The target is endoribonuclease L-PSP from Actinomycetota.

Target sequence: MTRTSISAPDAAPPAGPYSPGVRVGGELLFTAGQGPFDKDGRRVGETFEEQVHATLDNVEAIAKAAGATLADAVRLGVFIKDMADFPKLNAVFAERLTEPFPVRTTVPVDLPGFDVEIDAVFAVPAG

Starting nanobody, numbered sequentially along the chain: DVQLVESGGGLVHPGGSLRLSCAASGRTSSIASMGWFRQAPGKDREFVAAINWYFGITYYADSVQGRFTISRDNDKNSVYLQMNSLKPEDTAVYYCAASKWILPLDKEKNYDYWGRGTQVTVSS

Computed backbone of the complex, before any changes:
Amino acid sequence: MTRTSISAPDAAPPAGPYSPGVRVGGELLFTAGQGPFDKDGRRVGETFEEQVHATLDNVEAIAKAAGATLADAVRLGVFIKDMADFPKLNAVFAERLTEPFPVRTTVPVDLPGFDVEIDAVFAVPAG
Amino acid sequence: DVQLVESGGGLVHPGGSLRLSCAASGRTSSIASMGWFRQAPGKDREFVAAINWYFGITYYADSVQGRFTISRDNDKNSVYLQMNSLKPEDTAVYYCAASKWILPLDKEKNYDYWGRGTQVTVSS
Repeated sequence: MTRTSISAPDAAPPAGPYSPGVRVGGELLFTAGQGPFDKDGRRVGETFEEQVHATLDNVEAIAKAAGATLADAVRLGVFIKDMADFPKLNAVFAERLTEPFPVRTTVPVDLPGFDVEIDAVFAVPAG
Repeated sequence: DVQLVESGGGLVHPGGSLRLSCAASGRTSSIASMGWFRQAPGKDREFVAAINWYFGITYYADSVQGRFTISRDNDKNSVYLQMNSLKPEDTAVYYCAASKWILPLDKEKNYDYWGRGTQVTVSS
């Protein structure tokens, strides 16, 4: 399955590791919102960055169960407790993701006892 | 594809002030953050101050907090560093830098474009 990042010179340029738009066809995988929790349900990560890594690990585990990887992500919905962490979010995503980057929306929300939640959409290889 | 040109450096007495300017040209619509670093003789380059374009949030190194002010000119793709209460230890080459992304701004590695630098000398 081929996906294409859209060049949109008349739109605002990205300010982080995300694409302005992604075209994709074929089967899609939608994940539930994931948080920084281990397989036993315990909250992990002392720093915001550690919590983002743990959350992405959960998103990645779901993708792998469907035969995809983080490189197949086409959209991330990101919910953070404090927008002051937005630069740190971008730094972790720049480390963990590869081009073409997924599209993304990031908003502040009140999260009970953790700092980040992520849901994702993946392009799943046929079969 | 982005060029940064610093100006406003010079010689000043301790306690004095200078205002540095950095003008960006080229593909300036891709700039998300701009900042200043400095390098004294025999030392590593260190973070001074930065501002992000989208949120207008400013950041300062502890050594300059309260004495230096970073600001931007939305119409001219420029940032300024107002340096007050200058000390001999502020003597350095000051470099303007710009980043395409909103990243932690105190990290040299997070900047994509660099100016050639302007000398600031604080001497009695």

All structures and binding outcomes here are computer predictions, and none has been measured.

## Positions 101 and 103

Q: What happens when the nanobody's CDR3 takes two mutations, tryptophan 101 to valine and leucine 103 to tyrosine?

A: The calculation strongly disfavors this variant. In the starting design, Trp101 lies against the target's loop residues Ala15, Gly16, Pro17 and Phe101 and hydrogen bonds to the Gly16 backbone, while Leu103 rests on the target's helical Asn90 and Ala91. The variant has no reliable binding geometry. Valine lacks tryptophan's broad ring and hydrogen-bond donor, and tyrosine may crowd the helix, but their effects cannot be separated. The starting sequence remains the working design.

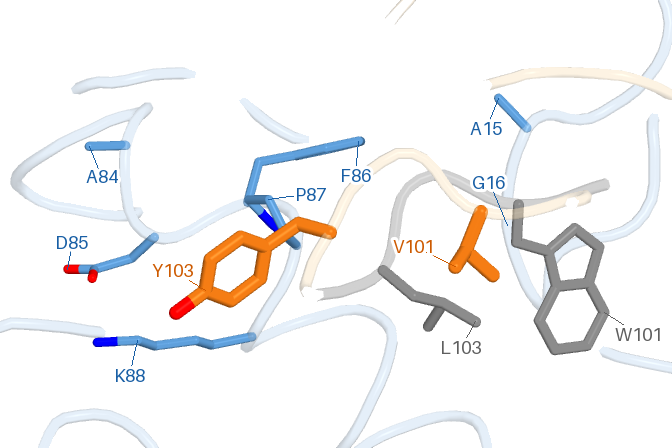
Trp101 to valine and Leu103 to tyrosine, laid onto the earlier pose near target Ala15, Gly16, Phe86 and Pro87, with old side chains gray, new ones orange and target residues blue. Each close-up shows one of several predicted models, with close polar atoms joined by dashes; the text goes by what most predictions agree on, which may be fewer bonds.

## Position 29

Q: How does serine 29 to asparagine, in CDR1, fare?

A: The calculation is indifferent, and the mutation is not kept. Both small polar side chains only graze the target's Pro13, so there is probably little to gain or lose.

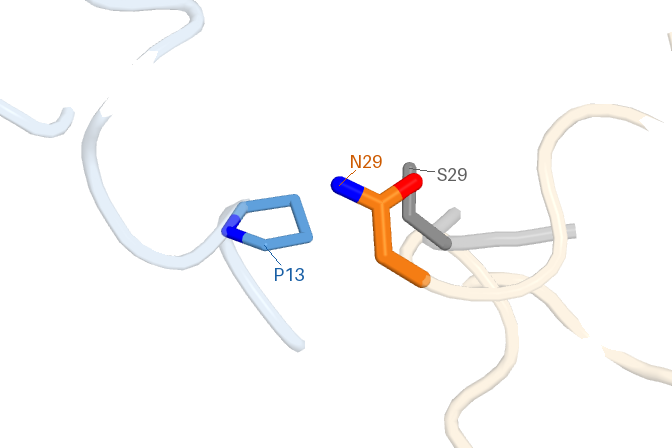
Ser29 to asparagine, beside target Pro13.

## Position 103

Q: What does leucine 103 to lysine do on its own?

A: It is heavily disfavored. Leucine covers the target's Asn90 and Ala91, whereas with lysine the model cannot place the nanobody confidently. In this sequence context, a compact nonpolar side chain may settle against the helix more easily than a flexible, charged one.

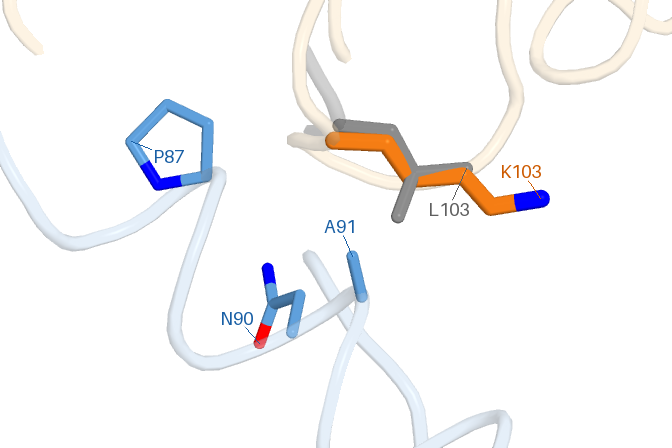
Leu103 to lysine, with target Pro87, Asn90 and Ala91.

## Positions 101 and 104

Q: How does the calculation treat tryptophan 101 to tyrosine with proline 104 to aspartate?

A: It disfavors them by a wide margin. Neither Trp101's hold on the target loop nor Pro104's packing against the helix at Pro87, Lys88 and Ala91 has a dependable counterpart in the variant. Tyrosine has a smaller ring and a differently placed donor, and aspartate replaces a rigid ring with a charge. Either could contribute.

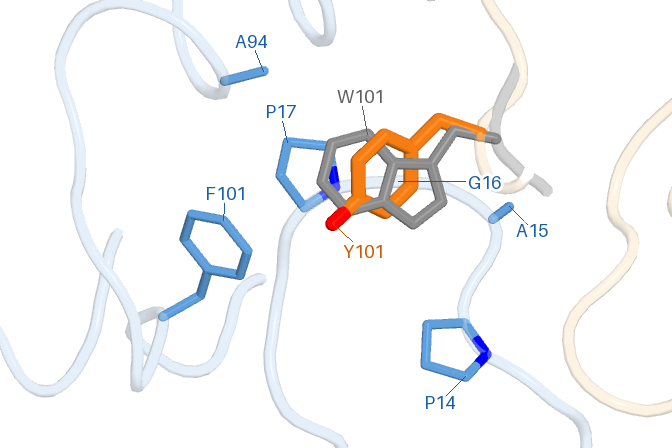
Trp101 to tyrosine, near target Ala15, Gly16, Pro17 and Phe101.

## Position 104

Q: And proline 104 to leucine, alone?

A: This variant is strongly disfavored. Proline's contacts with the target's Pro87, Lys88 and Ala91 give way to an uncertain placement. Since leucine is also nonpolar, the working design may depend on proline's compact shape or its restraint of the CDR3 backbone.

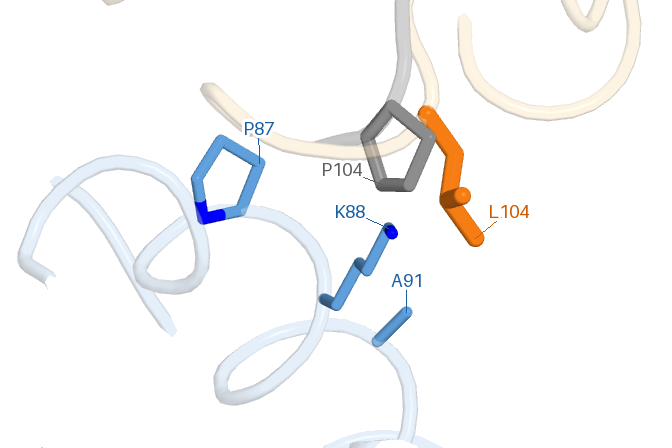
Pro104 to leucine, laid onto the earlier pose beside target Pro87, Lys88 and Ala91.

## Positions 29, 55 and 103

Q: What comes of combining serine 29 to asparagine, phenylalanine 55 to histidine and leucine 103 to lysine?

A: The combination is sharply disfavored, and no convincing complex emerges. In the working design, Ser29 brushes the target's Pro13, Phe55 in CDR2 packs against Met83 and Phe86, and Leu103 meets the helix. Lys103 alone already causes a large drop, so little can be concluded about histidine.

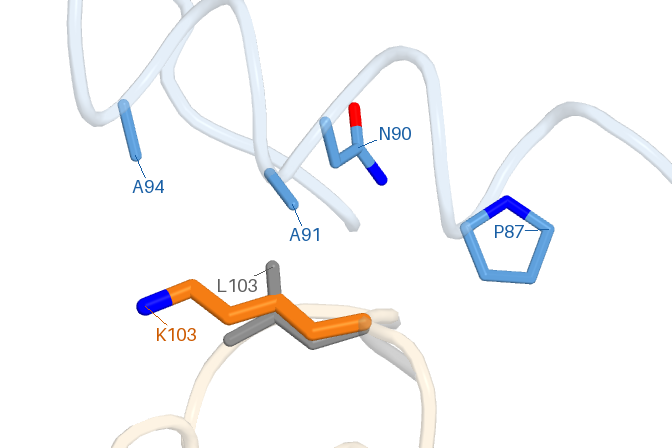
Leu103 to lysine, near target Pro87, Asn90, Ala91 and Ala94.

## Positions 54 and 55

Q: How do tyrosine 54 to valine and phenylalanine 55 to tyrosine fare together in CDR2?

A: They are disfavored, plainly though less severely. Tyr54 has no consistent target contact here, while Phe55 sits on the target's nonpolar Met83 and Phe86. The variant's pose is uncertain. The added hydroxyl may fit that patch poorly, or the branched valine may reshape CDR2.

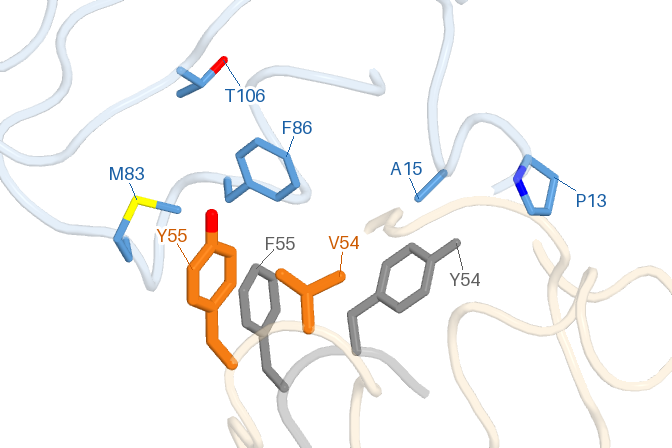
Tyr54 to valine and Phe55 to tyrosine, near target Ala15, Met83 and Phe86.

## Positions 32 and 101

Q: What about alanine 32 to leucine, in CDR1, with tryptophan 101 to phenylalanine?

A: The calculation strongly disfavors the pair and finds no trustworthy pose. Ala32 lightly touches the target's Ala15, which Trp101 also contacts. Leucine may crowd that spot, and phenylalanine has no side-chain donor for the Gly16 backbone. Either explanation is possible.

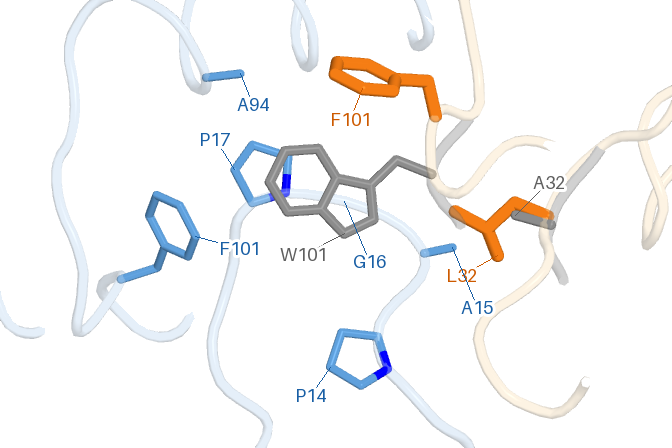
Ala32 to leucine and Trp101 to phenylalanine, laid onto the earlier pose by target Ala15, Gly16, Pro17 and Phe101.

## Positions 33, 103 and 104

Q: What follows from serine 33 to alanine, leucine 103 to lysine and proline 104 to aspartate?

A: The variant is heavily disfavored and has no settled position on the target. Ser33 makes no steady contact, but Leu103 and Pro104 together cover the target's Pro87, Lys88, Asn90 and Ala91. Replacing both is the likelier cause in this background.

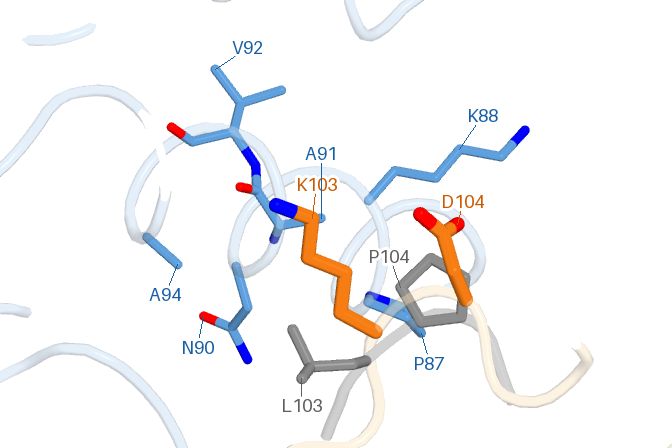
Leu103 to lysine and Pro104 to aspartate, laid onto the earlier pose along target Pro87, Lys88, Asn90 and Ala91.

## Position 30

Q: How does serine 30 to isoleucine, in CDR1, compare with the working design?

A: It is neither favored nor disfavored, so serine stays. Isoleucine offers more nonpolar surface but, like serine, only skims the target's Pro13.

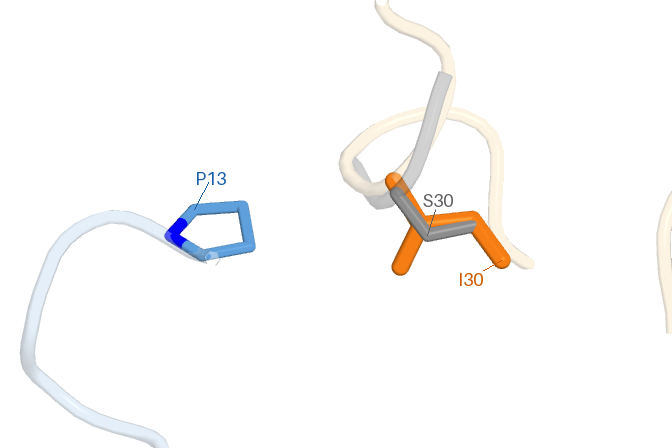
Ser30 to isoleucine, beside target Pro13.

## Position 104 again

Q: What does proline 104 to aspartate do by itself?

A: The calculation clearly disfavors it. Proline's packing on the target's Pro87, Lys88 and Ala91 is replaced by an unreliable pose, again suggesting that this design leans on the ring. The drop is smaller than when Tyr101 accompanies Asp104, which suggests that losing Trp101 has its own cost.

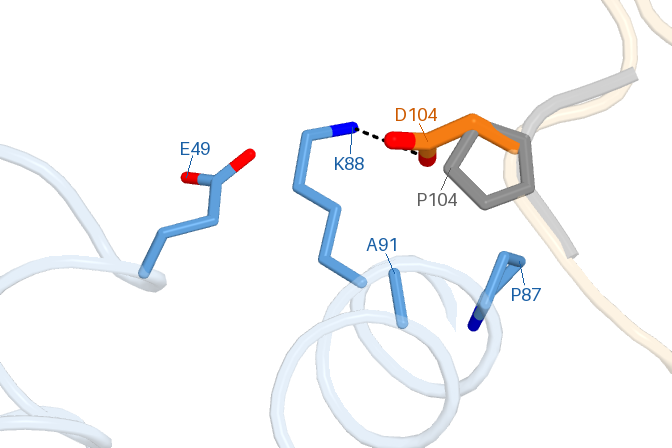
Pro104 to aspartate, with target Glu49, Pro87, Lys88 and Ala91.

## Positions 101, 103 and 109

Q: How do tryptophan 101 to arginine, leucine 103 to lysine and lysine 109 to glutamate fare in CDR3?

A: They are strongly disfavored, with no credible binding mode. Lys109 has no regular target contact, but Trp101 and Leu103 engage the target's loop and helix. Arginine probably mimics the broad indole ring poorly, although Lys103 could account for the drop by itself.

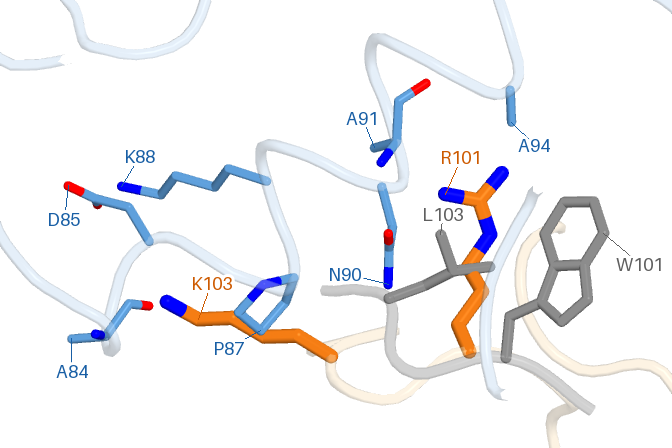
Trp101 to arginine and Leu103 to lysine, laid onto the earlier pose near target Pro87, Asn90 and Ala91.

## Position 52

Q: What is the effect of asparagine 52 to aspartate, in CDR2?

A: The calculation favors it, and this variant becomes the working design. Neither residue contacts the target steadily, so contacts do not explain the gain. The similarly sized but negative side chain might influence how the binding loops sit.

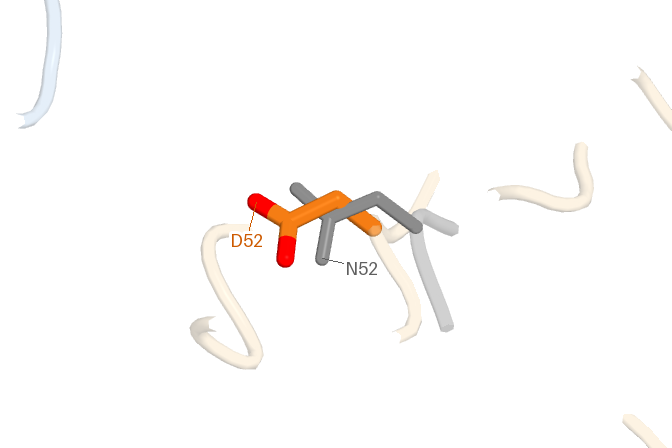
Asn52 to aspartate, with no target residue close enough to be drawn.

## Positions 29, 55 and 104

Q: With Asp52 in place, what comes of serine 29 to asparagine, phenylalanine 55 to histidine and proline 104 to aspartate?

A: The trio is favored, and all three join the working design. Asn29 still grazes the target's Pro13, and His55 keeps phenylalanine's packing on Met83 and Phe86. Asp104 gives up proline's helix contacts and lies near the target's Glu49, a potentially repulsive pairing. Elsewhere, the nanobody's Ile57 gains packing on Met83 and Ala84, and its Tyr59 gains a hydrogen bond to the Ala84 backbone. This wider CDR2 contact may offset the loss of proline, but no single mutation can be credited.

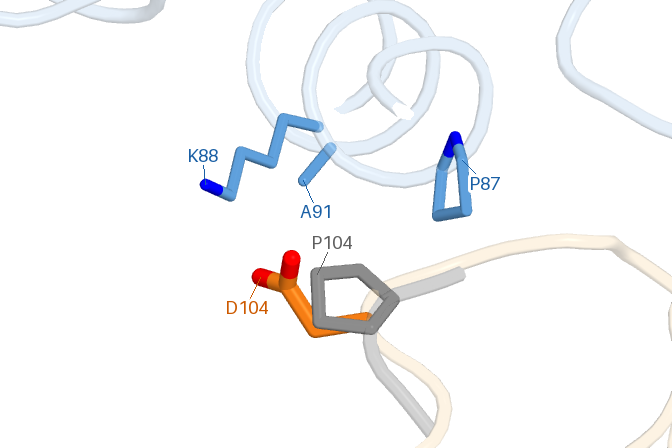
Pro104 to aspartate, beside target Pro87, Lys88 and Ala91.

## Positions 54 and 103

Q: What happens when this working design takes tyrosine 54 to leucine and leucine 103 to lysine?

A: The calculation favors the pair, and both are kept. Tyr54 by now packs on the target's Ala15, which leucine only brushes. Leu103 reaches just Asn90, whereas lysine lies against both Asn90 and Ala91, plausibly using the nonpolar part of its chain. The nanobody's Asp104 also gains a backbone-to-backbone hydrogen bond with the target's Pro87. The two mutations are not separated, but Lys103, so costly in the starting design, apparently fits these altered surroundings.

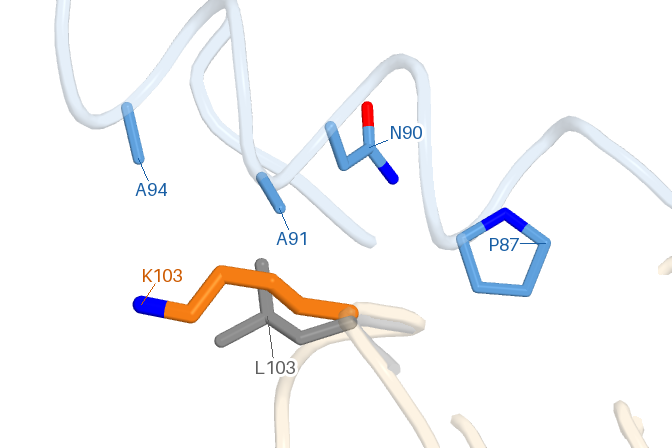
Leu103 to lysine, with target Pro87, Asn90, Ala91 and Ala94.

## What the predictions favor

This last variant is the best overall, carrying Asn29, Asp52, Leu54, His55, Lys103 and Asp104. The calculation favors it far above the start, with moderate confidence in the interface.

Final sequence: DVQLVESGGGLVHPGGSLRLSCAASGRTNSIASMGWFRQAPGKDREFVAAIDWLHGITYYADSVQGRFTISRDNDKNSVYLQMNSLKPEDTAVYYCAASKWIKDLDKEKNYDYWGRGTQVTVSS

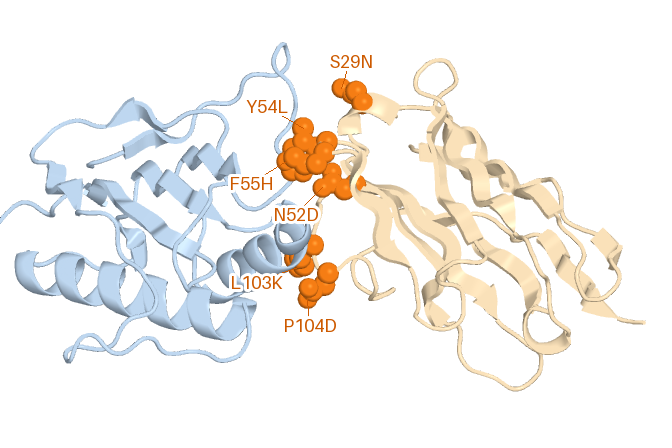
The final complex, with the target pale blue, the nanobody pale orange and side chains that differ from the start as orange spheres.

At the target's Ala15 to Pro17 loop and Phe101, the predictions favor a broad aromatic side chain that can hydrogen bond to Gly16. The nanobody's Trp101 supplies it, and every variant replacing it is disfavored, though each carries other mutations. Ile102, never mutated, links loop and helix by packing on Ala15, Phe86 and Pro87 and hydrogen bonding through its backbone to Ala15 and Asn90. The small Ala32 also packs on Ala15.

Along the target's helix, the favored design puts a ring, His55, on Met83 and Phe86. It adds nonpolar packing from Ile57 on Met83 and Ala84 and from Leu105 on Pro87, while Tyr59 covers Ala84 and Pro87 and bonds to the Ala84 backbone. Position 103 appears to need an aliphatic stretch against Asn90 and Ala91, and position 104 contributes either proline packing or a backbone hydrogen bond.

The predictions argue against replacing Trp101, and offer little for single changes at positions 29 and 30. They also caution against moving Lys103 or Asp104 into a design without its context: both are disfavored in the starting nanobody and accepted only alongside changes in CDR2.